Single substitutions in a minibinder against a putative Bifidobacteriaceae sensor kinase

The target is a putative two-component sensor kinase from Bifidobacteriaceae, or possibly one domain of it. Its binding site consists mainly of beta strands and adjoining loops.

Target sequence: MRQPAVPAEVGIAAQRAGLQSLIDEEESRLEALGFTGDNLLAEPCRPLTPETMRLLAGLLEELYANIANHADPGEWYAICVTFDTDAIHVSASDTIASDDTRLGLGSGLDRYRTIIETCGGTFQTHTEQAHWQLEAVIPINGDR

Starting minibinder, 90 residues: MERPERSLAPIALMFENSVTYTYQYVLVVLEVVRDFMRENPDPSPENREDARRILALGLELLEQFPEEPDDETRELIRDARRILRALRAA

This is the structural model for those sequences.
């Protein structure tokens, strides 16, 4: 069995920095489109597997795309990513734009719901009037 | 205005409408409000009300979690309680 050469604290810091860079880039793109919002990222409790990192990064990219394509830029949005020993928690909220226009392919969020629920996580969305919310829990796989 | 005060509304909306609360999530939100109040000791009425509601809810939720706070978390909780008392007294 191969052991990682990098100490856990260095790996966690690198992963947090990579996630922060992703979030900063997405926030900048939304700001160019006129959005303002909160983008909160905590630090992982332990190193994430590459598979879990790819899943989290993909979910975040899809969330930011969803905001860009469907949310009202005149209203604030919020995204919060936090970590427990056994799970990643992602919360998001925005206001749906009043003009109901199609902007291309349908939402990719259904794909992430399937992936996350297949892993044993949870994925819930809710719309009430114009307010949209998402809560996702991605299990941190301790196997391997 | 040269330096408009940020809005707490997005965090308040997200936090108050959440279905699931976890220990770290509550702590992150409380930290945002604590830091906001440190930088803005006399916030707008809207931000003041949002801060009050977030702090009250977050501190109540923390009582339900079994985790033992570390030193930083104990400091955050003390700060949040102090700020909430001040907001209620004014």
């Amino acid at each position: 069995m191969r052991q990682p050469a990098v100490p856990a604290e260095v790996g966690i810091a690198a992963q947090r920095a990579g996630l922060q860079s992703l979030i900063d880039e997405e926030e900048s793109r939304l700001e160019a489109l006129g959005f303002t919002g909160d983008n909160l990222l905590a630090e992982p409790c332990r190193p994430l597997t590459p598979e879990t990192m790819r899943l989290l990064a993909g979910l975040l990219e899809e969330l930011y795309a969803n905001i860009a394509n469907h949310a009202d830029p005149g209203e604030w949005y919020a995204i919060c990513v936090t970590f427990d020993t056994d799970a990643i928690h992602v919360s998001a909220s925005d206001t749906i734009a009043s003009d109901d226009t199609r902007l291309g392919l349908g939402s990719g969020l259904d794909r992430y719901r399937t992936i996350i629920e297949t892993c044993g996580g949870t994925f819930q969305t809710h719309t009430e009037q114009a307010h949209w919310q998402l809560e996702a829990v991605i299990p941190i796989n301790g196997d391997r | 205005m040269e330096r408009p005060e940020r809005s707490l509304a997005p965090i308040a909306l997200m936090f108050e409408n959440s279905v699931t609360y976890t220990y770290q999530y509550v702590l992150v939100v409380l930290e945002v409000v604590r830091d906001f109040m440190r930088e803005n000791p006399d916030p707008s009425p809207e931000n003041r009300e949002d801060a009050r509601r977030i702090l009250a809810l977050g501190l109540e939720l923390l009582e339900q979690f079994p985790e033992e706070p570390d030193d930083e978390t104990r400091e955050l909780i003390r700060d949040a309680r102090r700020i909430l008392r001040a907001l209620r007294a004014a």

All structures and binding effects described here are computed rather than measured. Each candidate makes one substitution in the current lead, which is initially the starting binder. Substituted residues always belong to the binder, and the partners they touch belong to the target.

The first candidate changes glutamate 5, a loop residue with no stable target contact, to lysine. Given this substitution, binding is expected to improve, and it is carried forward. Lys5 has no stable partner either, so direct contacts do not explain the gain. A more positive charge may suit this acidic target.

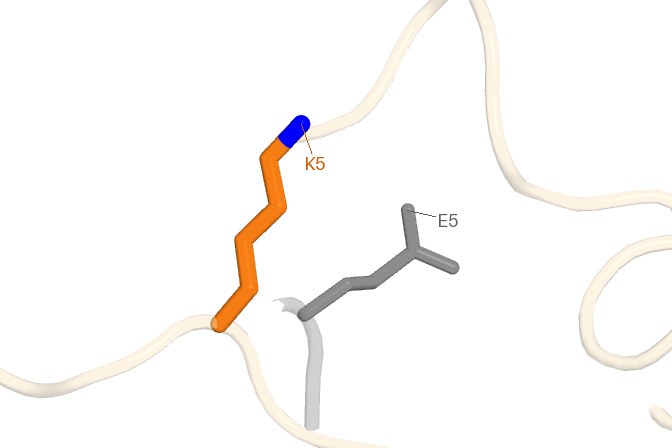
Glutamate 5 to lysine, with the old side chain gray and the new one orange; target residues, blue in other close-ups, are too distant to appear. Only one of the repeated predictions is pictured each time, with dashes for its possible hydrogen bonds; the text follows the consensus of the predictions, so the two can differ.

Valine 19 to lysine alters a loop residue that rests against target Glu135 and forms a backbone hydrogen bond with it. If this change is made, binding is predicted to be poorer, so valine stays. The backbone bond survives, but the packing is lost, as are hydrogen bonds from binder Ser18 and Thr20, suggesting an unsettled loop.

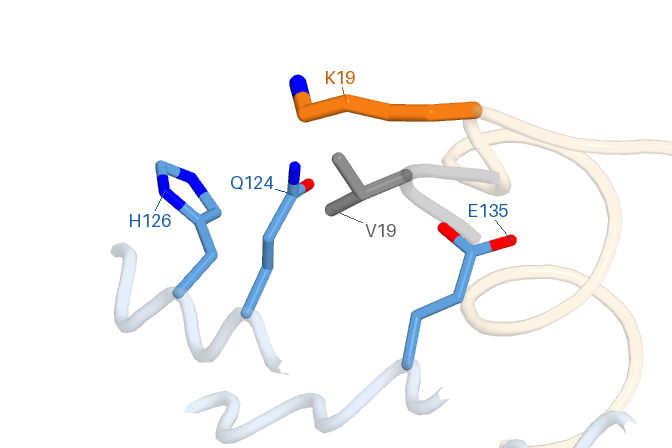
Valine 19 to lysine, with target Gln124, His126 and Glu135.

Valine 28 to alanine trims a second-helix residue that touches target Leu40 and Thr82. Compared with the current lead, its predicted binding is judged far worse. Alanine reaches only Leu40, which also loses contact with binder Ile11. The position probably needs more hydrophobic bulk.

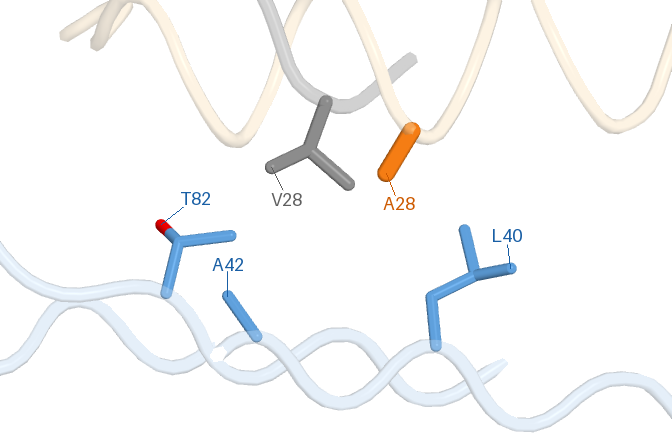
Valine 28 to alanine, with target Leu40, Ala42 and Thr82.

Glutamine 24, which lies against target Phe83 and Asp84 from the second helix, is changed to arginine. Predicted affinity is roughly maintained, and the lead is unchanged. Arginine touches Asp84 without forming a salt bridge, which may be why its charge brings no benefit.

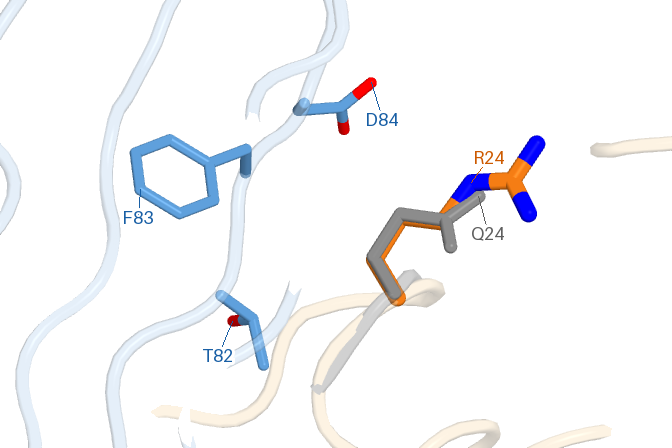
Glutamine 24 to arginine, with target Thr82, Phe83 and Asp84.

Glutamine 24 to glutamate replaces the same amide with an acid. Upon this substitution, the complex is predicted to form much less readily. The binder shifts, and Glu24 only grazes target Ala42 and Glu43. Repulsion from target Asp84 is a plausible cause.

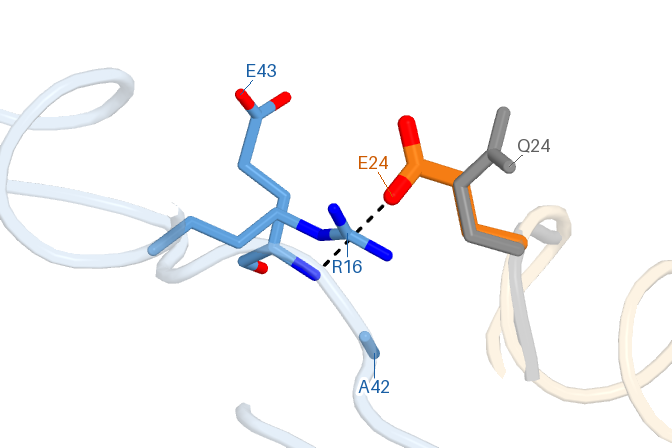
Glutamine 24 to glutamate, with the old binder overlaid on the new pose near target Arg16, Ala42 and Glu43.

Leucine 13 to phenylalanine enlarges a first-helix residue that touches target His131. In the model, this candidate seems to bind more strongly, and it becomes the current lead. The ring meets target His126, Glu128, His131, Trp132 and Gln133, probably covering a surface that leucine largely leaves open.

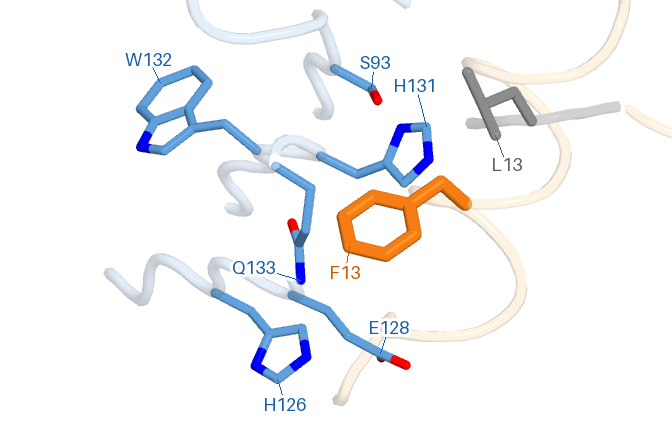
Leucine 13 to phenylalanine, with target His126, Glu128, His131, Trp132 and Gln133.

Tyrosine 25 to threonine removes a second-helix ring that contacts target Cys80, His89 and Ser91, with a hydrogen bond to the serine. Given this change, binding is expected to be greatly diminished. Threonine holds no stable contact and the binder moves, suggesting that tyrosine is an anchor.

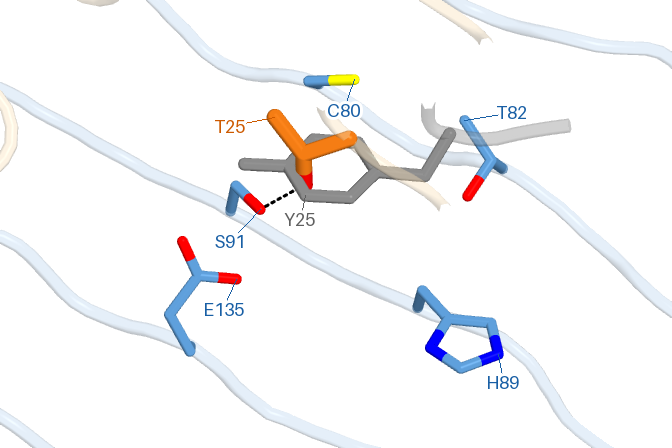
Tyrosine 25 to threonine, with target Cys80, His89 and Ser91.

Phenylalanine 13 to serine replaces the ring lying against target His126, His131 and their neighbors. With serine here, predicted binding is far poorer. It only brushes target Ser93 and Gln133, and binder Asn17 loses hydrogen bonds to Gln124 and His126. A small polar group apparently cannot fill this space.

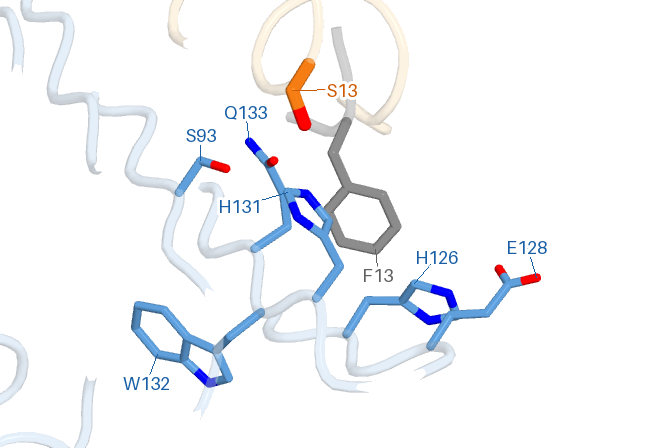
Phenylalanine 13 to serine, with target Ser93, His126, His131 and Gln133.

Serine 7, a loop residue touching target Trp76, is changed to tryptophan. Against the current lead, its modelled binding is judged worse. The new ring scarcely reaches target Asp38, and binder Lys5 loses its backbone hydrogen bond to Trp76. The bulk may keep the loop from lying close.

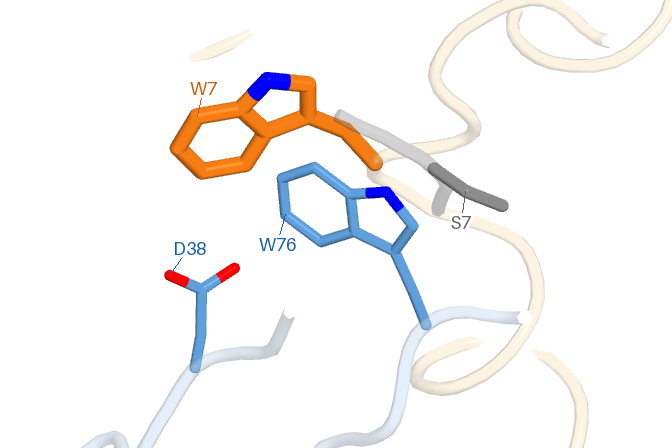
Serine 7 to tryptophan, with target Asp38 and Trp76.

Tyrosine 25 to leucine puts an aliphatic group in place of the ring on target Cys80, His89 and Ser91. Predicted affinity decreases sharply. Leucine keeps only the Cys80 contact, so hydrophobicity alone seems unable to replace tyrosine's reach and hydrogen bond.

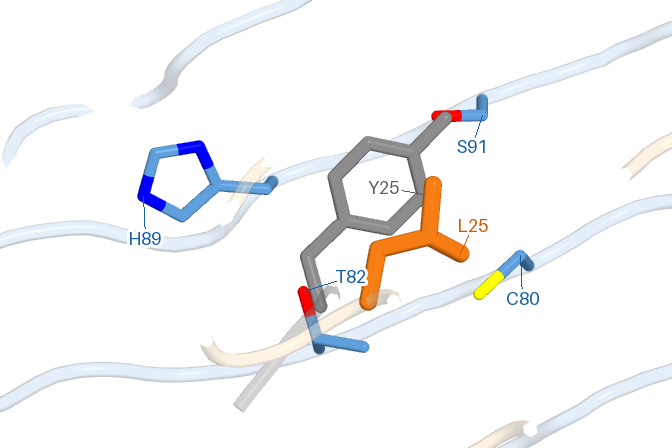
Tyrosine 25 to leucine, with target Cys80, Thr82, His89 and Ser91.

Valine 28 to leucine lengthens the side chain on target Leu40 and Thr82. Upon this change, the modelled complex forms about as readily, and valine is retained. Like alanine, leucine touches only Leu40, suggesting that sufficient nonpolar volume matters more than the Thr82 contact.

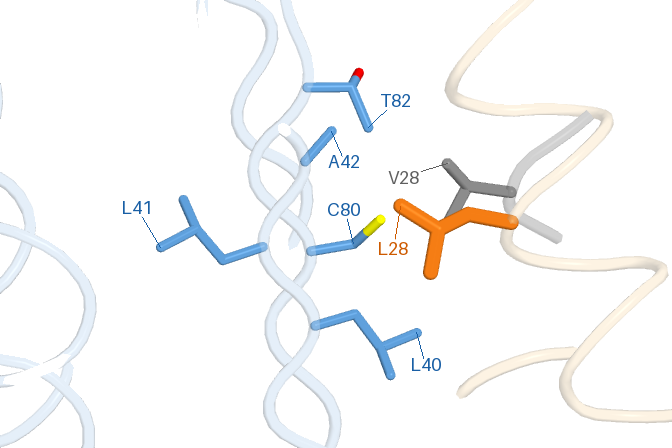
Valine 28 to leucine, with target Leu40, Cys80 and Thr82.

Arginine 6 to leucine replaces a loop residue that forms a salt bridge with target Asp38 and leans on Trp76. This candidate seems, by prediction, to bind far less strongly than the current lead. Leucine finds no lasting partner and the pose changes, so the salt bridge probably helps position the loop.

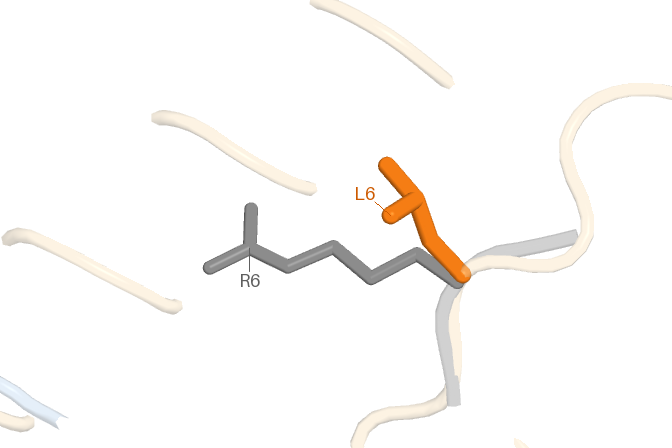
Arginine 6 to leucine, with the old binder overlaid on the new pose and no target residue near enough to draw.

Glutamine 24, which touches target Thr82 in the current lead, is changed to histidine. Given this substitution, much weaker binding is expected. Histidine meets Asp84 instead, while binder Lys5 and Pro10 lose backbone hydrogen bonds to target Trp76 and Ser93. The local contacts do not explain these distant losses.

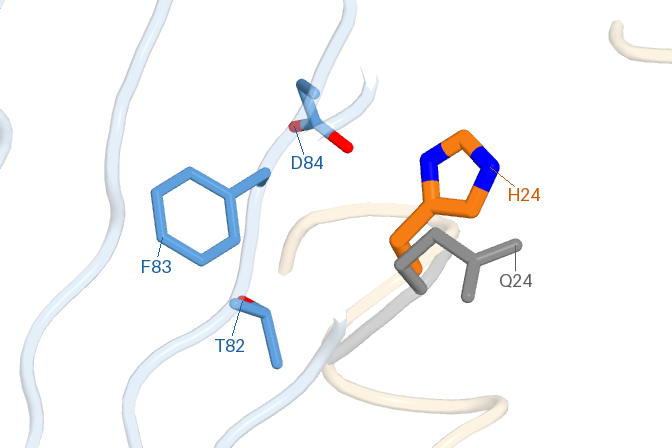
Glutamine 24 to histidine, with target Thr82, Phe83 and Asp84.

Valine 32 to isoleucine extends a second-helix residue resting on target Leu40. If it is made, modelled binding is likely to be poorer. Isoleucine keeps the same partner, while binder Thr20 loses contact with target His89. The cause is unclear from the contacts.

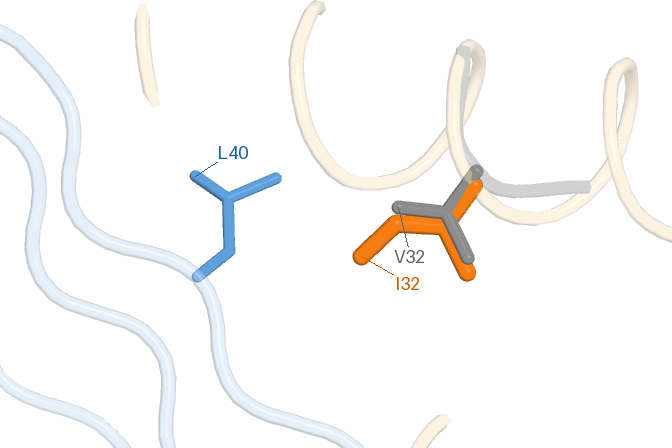
Valine 32 to isoleucine, with target Leu40.

Glutamine 24 to asparagine shortens the amide side chain beside target Thr82. Set against the current lead, its predicted binding is judged better, and the substitution is kept. Asn24 hydrogen-bonds to the backbone of target Phe83, touches Asp84 and makes a backbone hydrogen bond with it. Binder Thr22 and Ser18 also gain hydrogen bonds, to Asp84 and Glu135 respectively. The shorter amide probably fits the spacing to this strand.

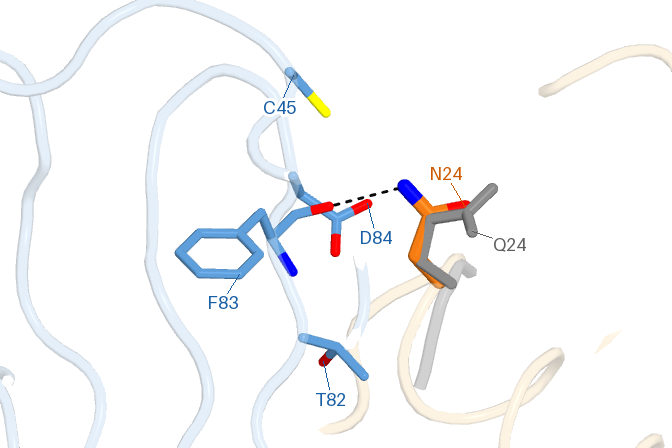
Glutamine 24 to asparagine, with target Cys45, Thr82, Phe83 and Asp84.

Arginine 6 to glutamate reverses the charge of the residue engaging target Asp38 and Trp76. Computed affinity falls steeply. Glutamate makes no stable contact. As with leucine, the missing salt bridge is a likely cause, perhaps compounded here by repulsion.

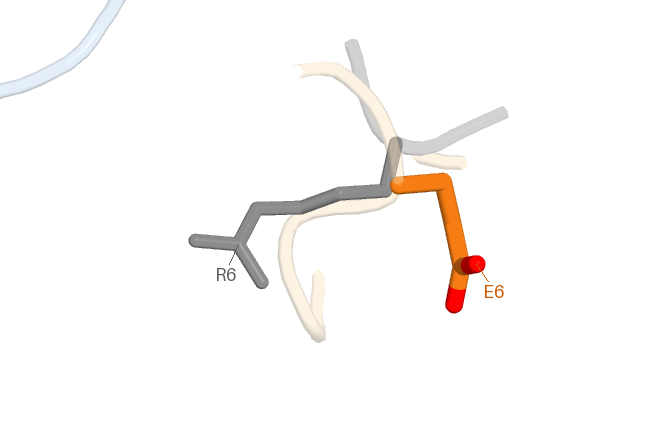
Arginine 6 to glutamate, with the old binder overlaid on the new pose and no target residue near enough to draw.

Valine 19, now touching target Gln124 while keeping its backbone bond to Glu135, is changed to leucine. Upon this substitution, the complex is expected to form far less readily. Leucine contacts Gln124, His126 and Glu135 but lacks the backbone bond. Together with the lysine result, this suggests that beta-branched valine better supports the loop's shape.

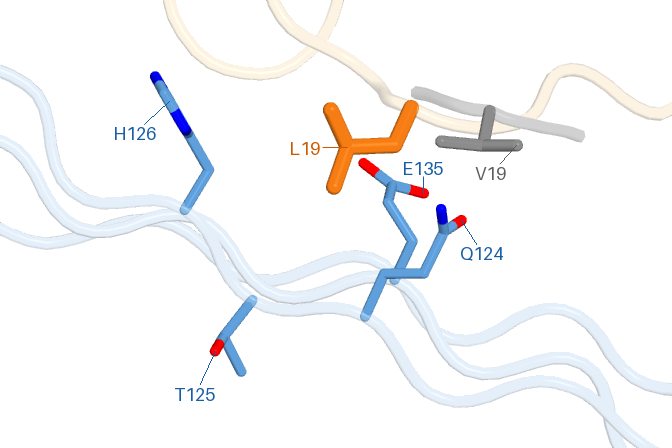
Valine 19 to leucine, with target Gln124, Thr125, His126 and Glu135.

Phenylalanine 13 to methionine exchanges the ring on target His126, Glu128 and His131 through Gln133 for a flexible chain. In the model, it seems to bind less strongly than the current lead. Methionine keeps His131 but otherwise turns to Trp76, Tyr77 and Ser93, apparently an incomplete replacement for the flat ring.

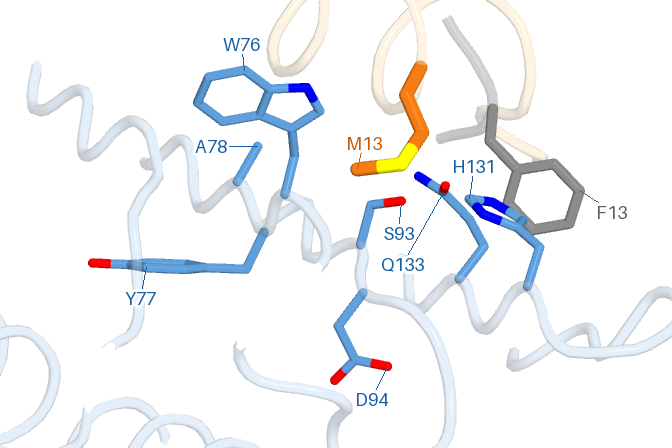
Phenylalanine 13 to methionine, with target Trp76, Tyr77, Ser93 and His131.

Valine 28 to phenylalanine puts a ring at the position touching target Leu40 and Thr82. Given this change, binding is expected to diminish, and valine stays. The ring reaches target Asp38, Asn39, Leu40, Ala78 and Cys80, but binder Ser7 and Pro10 lose contacts along target Trp76 to Ala78. Its bulk may displace that part of the binder.

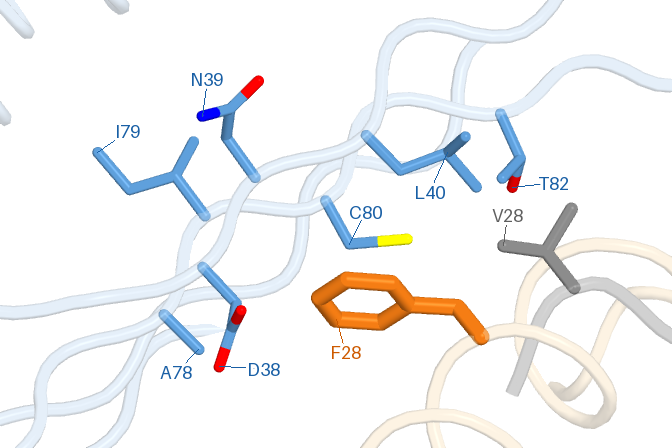
Valine 28 to phenylalanine, with target Asp38, Asn39, Leu40, Ala78 and Cys80.

The best design combines glutamate 5 to lysine, leucine 13 to phenylalanine and glutamine 24 to asparagine. It is predicted to bind far better than the starting binder, and its interface is modelled with confidence.

Final sequence: MERPKRSLAPIAFMFENSVTYTYNYVLVVLEVVRDFMRENPDPSPENREDARRILALGLELLEQFPEEPDDETRELIRDARRILRALRAA

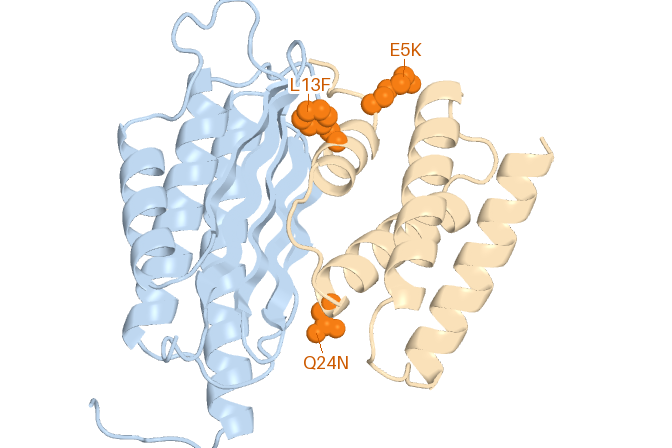
The final complex, with the target pale blue, the binder pale orange and the substituted side chains as orange spheres.

Against this target, the predictions favor two aromatic anchors on the binder: Phe13 on the surface around target His126 and His131, and Tyr25 on target Cys80, His89 and Ser91. They also favor Arg6 paired with target Asp38, a short amide at position 24 bonding to the strand at target Phe83 and Asp84, and lysine over glutamate at position 5. Compact side chains complete the fit: serine at 7, valine at 19 beside target Glu135, and, against target Leu40, valine or leucine at 28 and valine at 32.

The predictions disfavor removing either aromatic ring or the arginine, placing glutamate at binder positions 6 or 24 near target aspartates, and using histidine at 24. They also argue against shrinking position 28 to alanine or enlarging it to phenylalanine, and against the larger residues tried at 7, 19 and 32. A side chain that touches more of the target can still lower predicted affinity, probably by disturbing the backbone hydrogen bonds and packing around it.